The target is a HalOD1 output domain-containing protein from Haloarcula, possibly just one domain of it. Its binding site combines a helical patch, a loop and the edge of a strand.

Target sequence: MTTSSGGSEGFRVGAGESPGDAVLRCVAAEKGCEVLDLAPLQDTIDVHALDQLFEAPGVEALEFSYEGFDVSVEPDRIYLTEQQ

Starting 76-residue minibinder: QAALRITYNIDKLTPREKALILFLSFFQELKEIEEEEEEEEEIEEITKEILEKFDEFENDDEAIKYFKEYIKKYLQ

Modelled complex:
């Protein structure tokens, strides 16, 4: 099984966990490192804006590059694809 | 190079969400200005301004125009 619970693919966003925190957790887990070892997510995307966008139903996915991954954030899931 | 792509249903977006999407499209440039001028609080203030002001607009075009004029002040 993957290091995240839930779904057959990707990482589940945990109950009470913000999308930004989920991205950090998932990337750190996939790289086998600690969150503190990652570049600050705020340098890539405004984390408050990211979290706010997913509080309402209009946004289906948000995709960006972070730490060598193509990251896709959905309301309940995070998908990581290693960049080639 | 950071490439941001957002997939959304336009019919379900509020003016606030449209403004946040626009803000994110300029985020990297704002971040560079903040680092040069040590004005980190201004980016957080922009996010707060978007949240507070866009509930006041009834027309999406007016909201987008307002935000574009607002952000130009930071890009000078």

The binder's first helix lies against target Q42 to L53, and its first strand pairs with target E60 to E63. All structures and binding outcomes here are computed predictions, with no measurements behind them. Each variant edits the best binder so far, called the reference, and is compared with it.

Problem: Binder F27, in the first helix, rests against target Q42, T44, I45 and D46. What does F27Y do?

Solution: The variant is expected to be a stronger binder and becomes the reference. Y27 still touches target T44, I45 and D46, and hydrogen-bonds to Q42, including its backbone. The hydroxyl probably anchors a ring that already fits.

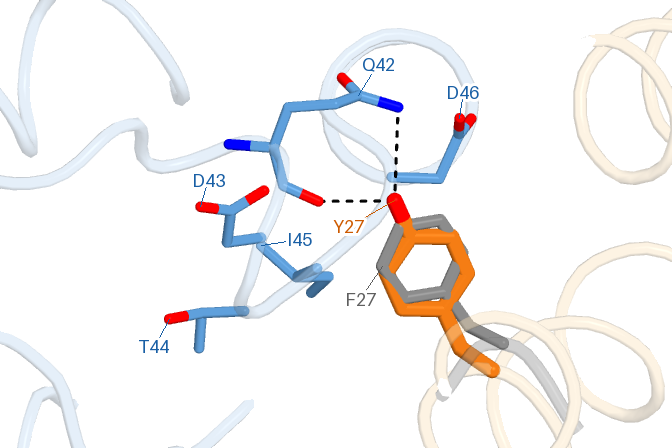
F27Y beside target Q42 to D46, with the old side chain gray, the new one orange and target residues blue. Throughout, dashed lines are the polar contacts of just the one model drawn; the discussion ignores those that don't recur across predictions.

Problem: Binder loop residue L4 touches target L62, strand residue R5 makes backbone and salt-bridge contacts with target E63, and helix residue F23 meets target D46 and A49. How do L4E, R5H and F23W fare together?

Solution: A much weaker binder is expected, and no reliable pose emerges. Lost hydrophobic contact, lost charge or added bulk could each be responsible.

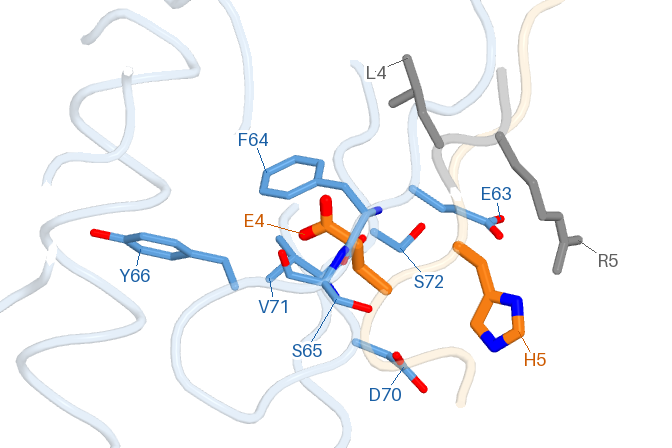
R5H and L4E, overlaid on the reference pose near target E63, F64 and S65.

Problem: Binder L24, in the first helix, contacts target I45 and A49. What follows from L24P?

Solution: This is expected to be a much weaker binder. It cannot be placed with confidence, probably because proline disrupts the helix.

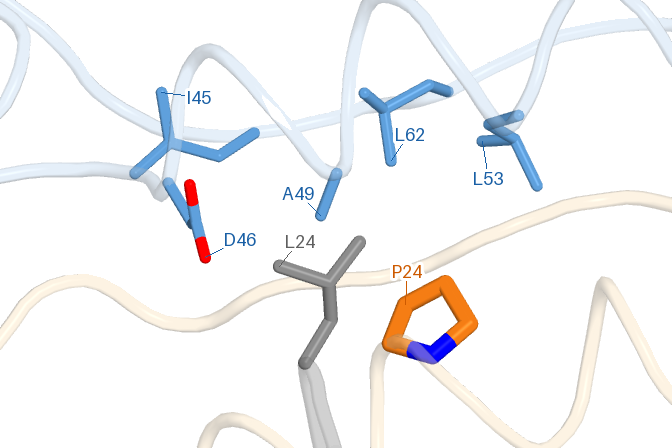
L24P near target I45, A49 and L53.

Problem: On the same helix, binder L20 lies against target A49 and L53. Does L20I matter?

Solution: Yes, the variant is expected to be a weaker binder. I20 keeps both contacts and adds target Q52, but binder E17 loses target L53. Branching nearer the backbone may shift the helix's fit.

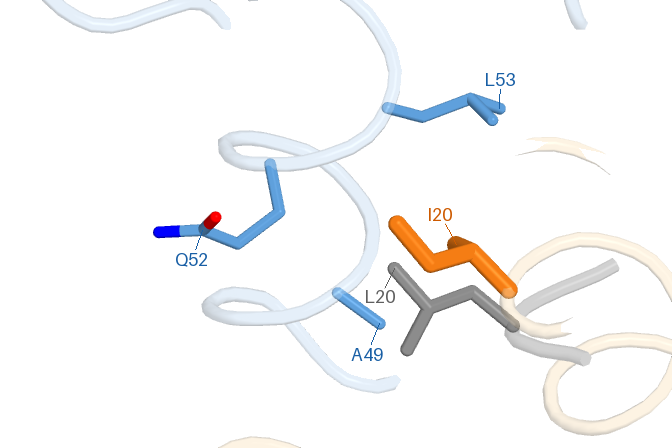
L20I beside target A49, Q52 and L53.

Problem: Binder strand residue T7 touches target E60 and A61 and bonds to their backbones. What about T7I?

Solution: The expectation is a weaker binder. I7 keeps those contacts, while binder Q28 loses a hydrogen bond to the target D43 backbone. The local contacts do not explain the decline.

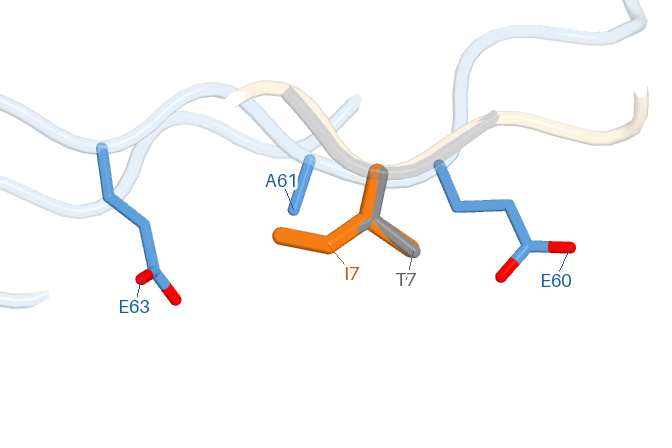
T7I beside target E60, A61 and E63.

Problem: In the binder's loops, L4 touches target L62 and N9 bonds to the target G58 backbone, while helix residue I21 meets target L53. What comes of L4Q, N9L and I21P?

Solution: Together they are expected to give a much weaker binder, with no dependable pose. Proline within the helix is a likely cause, though its effect is not isolated.

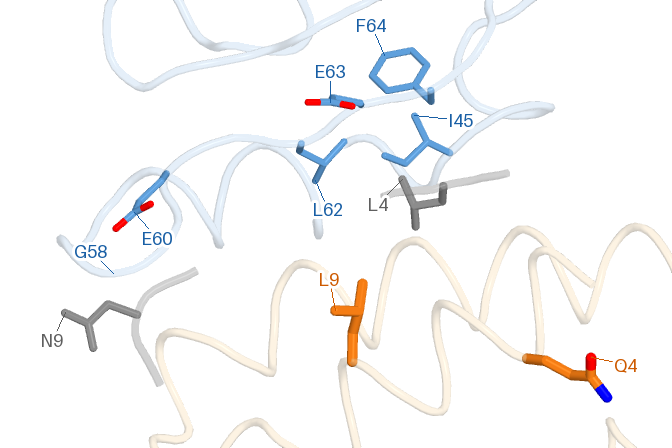
L4Q and N9L, overlaid on the reference pose near target G58, E60 and L62.

Problem: Along the binder's first helix, R16 grazes target Q52, F23 touches target D46 and A49, and L24 meets target I45 and A49. What do R16K, F23Y and L24F do?

Solution: The result is expected to be a weaker binder. K16 has no steady contact, Y23 adds a hydrogen bond to target D46, and F24 trades target I45 for L50, L53 and L62. Binder E17, L20 and Q28 each lose a contact, so added bulk may displace the helix.

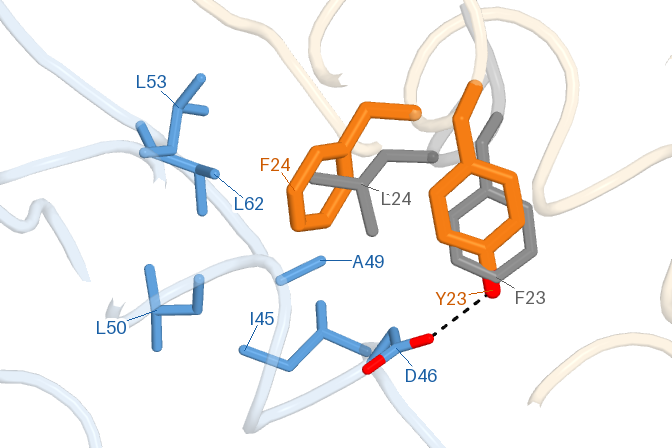
L24F and F23Y near target D46, A49, L50, L53 and L62.

Problem: Binder L20 still sits against target A49 and L53. How does L20Q compare?

Solution: It is expected to make a much weaker binder. Q20 hydrogen-bonds to target Q52 but gives up leucine's packing, and binder Q28 loses its bonds to the target D43 and T44 backbones. A polar amide probably suits this nonpolar patch poorly.

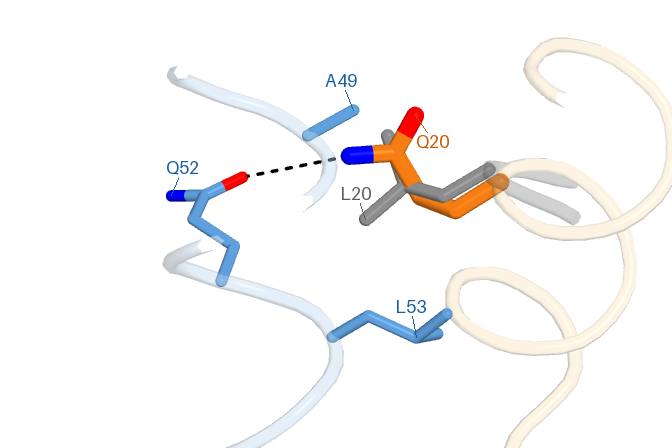
L20Q beside target A49, Q52 and L53.

Problem: Binder T7 pairs with target E60 and A61, binder E17 in the first helix touches target L53, and binder K73 in the third has no steady target contact. What happens with T7I, E17Q and K73L?

Solution: This variant is expected to be a much stronger binder, and all three edits enter the reference. Q17 hydrogen-bonds to the backbones of target L53, A56 and P57, I7 adds target E63, and L73 stays off the interface. Among other shifts, binder R16 gains a salt bridge to target E55. Glutamine can donate hydrogen bonds to backbone carbonyls where glutamate cannot, a plausible explanation given that T7I alone hurt. However, E17Q is not tested alone.

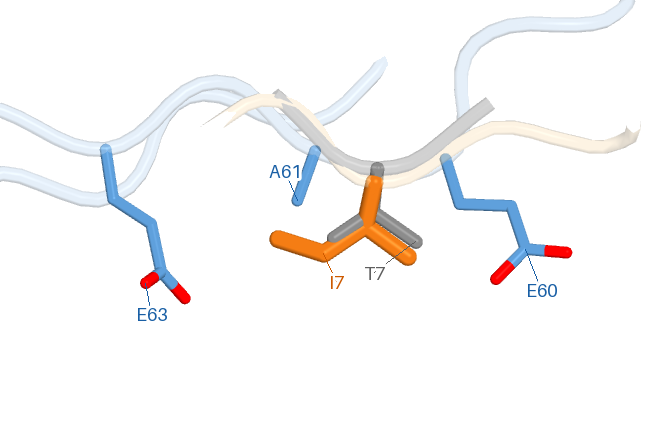
T7I near target E60, A61 and E63.

Problem: Binder strand residues I6 and I7 together cover target E60 to E63, and binder Q17 bonds to target L53, A56 and P57. How do I6W, I7K and Q17M fare?

Solution: A much weaker binder is expected, with no trustworthy pose. Methionine cannot make the amide's hydrogen bonds, and tryptophan may crowd the strand, but the effects cannot be separated.

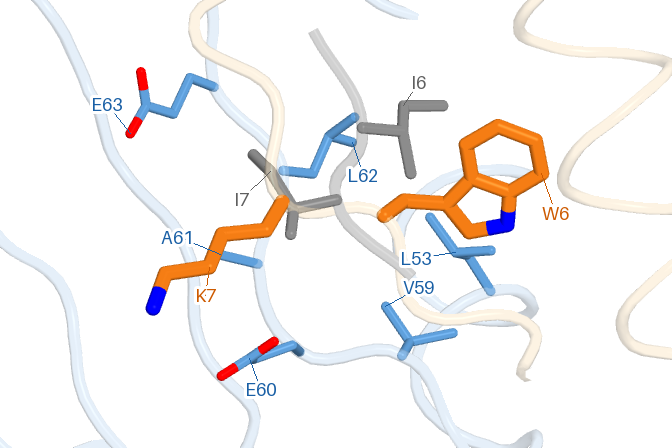
I7K and I6W near target L53 and V59 to E63.

Problem: Binder Y27 bonds to target Q42 and lies against I45 and D46. What does Y27K bring?

Solution: The variant is expected to be a much weaker binder. K27 finds no steady contact, and binder K31 loses its packing against target D43. Despite the nearby acids, this spot seems to prefer a ring to a positive charge.

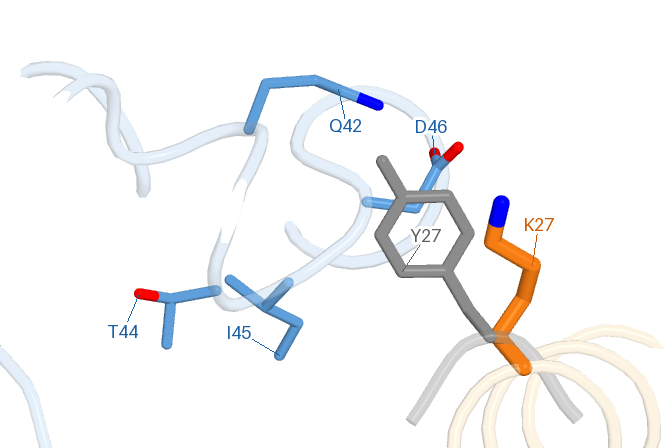
Y27K beside target Q42, T44, I45 and D46.

Problem: Binder R5 salt-bridges target E63, Q17 bonds to the target backbone around A56, and L20 touches target A49, Q52 and L53. What of R5K, Q17E and L20I?

Solution: They are expected to yield a weaker binder. K5 keeps only the backbone pairing, E17 merely touches target A56, and I20 retains leucine's partners. The lost polar bonds may contribute, although L20I was already unfavorable alone.

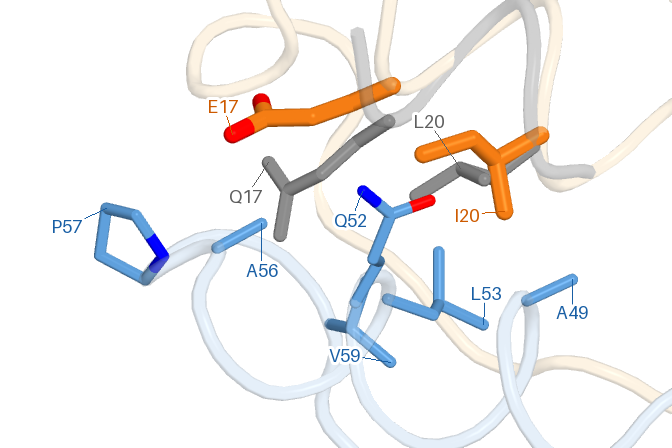
Q17E and L20I near target A49, Q52, L53, A56 and P57.

Problem: Binder I6 contacts target L62, while in the binder's third helix A63 grazes target Q52 and Y66 touches target H48. What results from I6N, A63M and Y66M?

Solution: Here the expectation is a much weaker binder. N6 only brushes target A61 and L62, M63 still grazes target Q52, and M66 has no steady contact. Binder N9 also loses its backbone bond to target G58. Poorer hydrophobic packing may loosen the strand, though the lost ring could matter too.

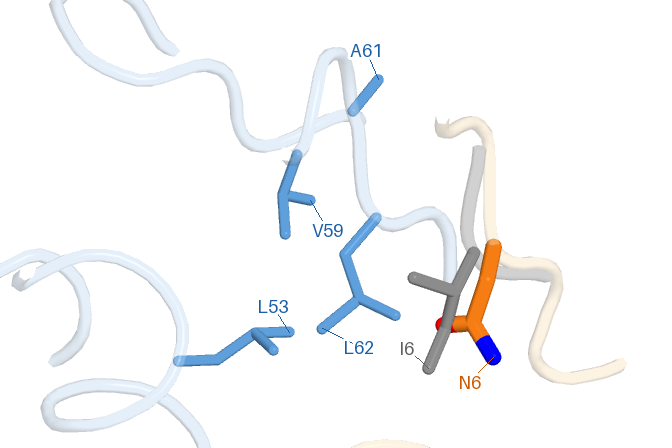
I6N near target L53, V59, A61 and L62.

Problem: Binder F67, in the third helix, touches target H48 and A49. Does F67Y change anything?

Solution: Predicted binding is about the same, so the reference stays. Y67 keeps target A49, loses H48 and hydrogen-bonds to Q52. Losses elsewhere, including binder R16's salt bridge, may offset the new bond.

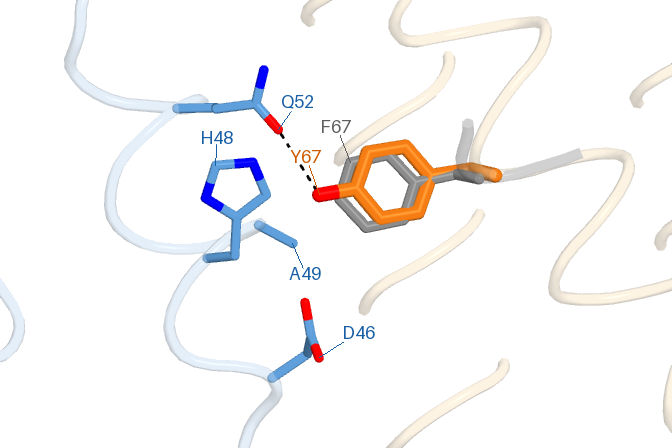
F67Y beside target D46, H48, A49 and Q52.

Problem: In the binder's loops, A2 touches target S65 and T14 grazes target A56, while helix residue F23 meets target D46 and A49. How do A2L, T14E and F23Y compare?

Solution: The variant is expected to be a comparable binder and is not carried forward. L2 and E14 only skim the target. Y23 again hydrogen-bonds to target D46, perhaps gaining little because water could satisfy both groups.

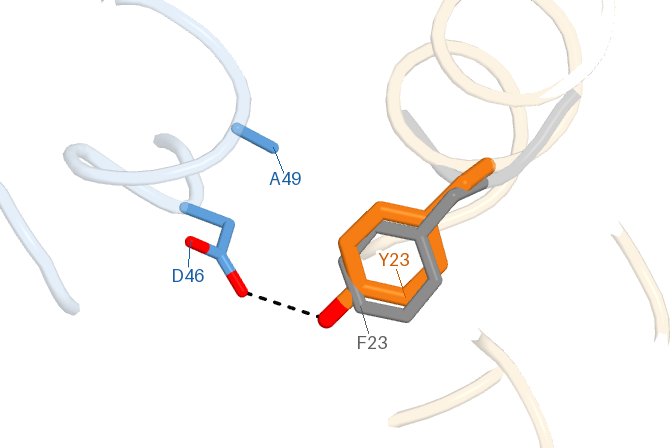
F23Y beside target D46 and A49.

Problem: With Q17 in place, binder L20 contacts target A49, Q52 and L53. What does L20Q do in this setting?

Solution: Again, a much weaker binder is expected. Q20 keeps target Q52 and L53, but both it and binder F23 lose target A49, supporting the idea that this patch needs nonpolar cover.

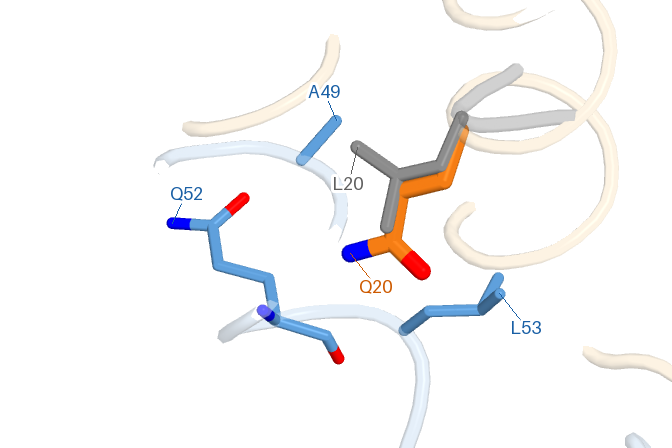
L20Q near target A49, Q52 and L53.

Problem: Binder Q28, in the first helix, has no steady target contact in the current reference. What does Q28A do?

Solution: The variant is expected to be a stronger binder and becomes the reference. A28 has no steady contact either, but binder I21 and L24 gain target L53, and L24 also reaches target L50. A few contacts disappear, including binder R16's salt bridge. The benefit is probably indirect, perhaps through alanine's preference for helices.

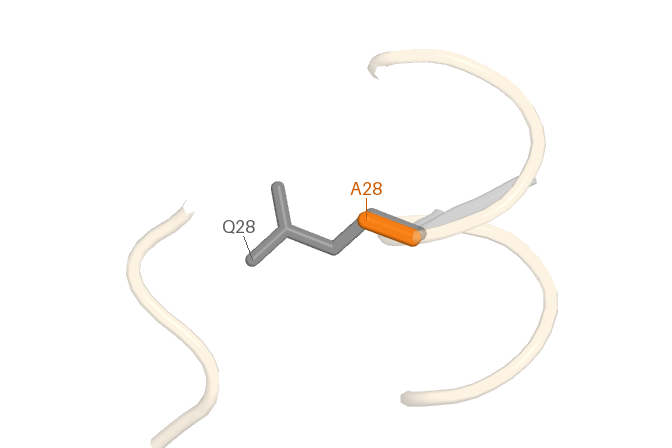
Q28A, with no target residue near enough to draw.

The best design carries T7I, E17Q, F27Y, Q28A and K73L. It has a confidently predicted interface and is expected to be a much stronger binder than the start.

Final sequence: QAALRIIYNIDKLTPRQKALILFLSFYAELKEIEEEEEEEEEIEEITKEILEKFDEFENDDEAIKYFKEYIKLYLQ

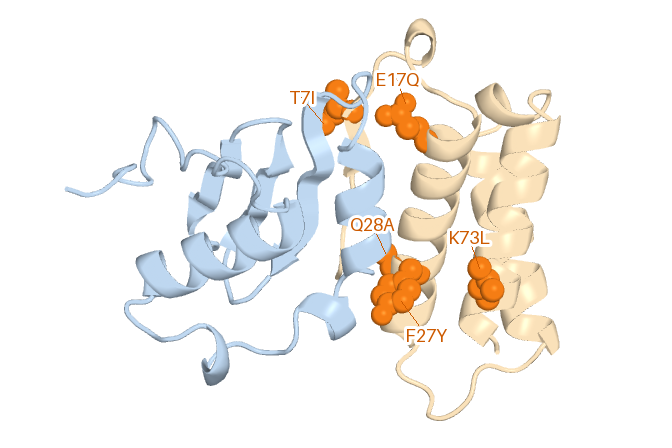
The final complex, with the target pale blue, the binder pale orange and side chains that differ from the start as orange spheres.

The predictions favor a binder strand paired with target E60 to E63, with L4 and I6 against target L62 and R5 bridging to target E63, although these three side chains are changed only in combinations. On the binder's first helix, they favor leucines at 20 and 24 over target A49 and L53, tyrosine at 27 reaching target Q42, alanine at 28, and probably glutamine at 17 bonding to the backbone of the target's loop. They disfavor proline in that helix, glutamine or isoleucine at 20, and lysine at 27. New hydrogen bonds appear most useful when they reach the target's backbone and leave the main hydrophobic packing in place.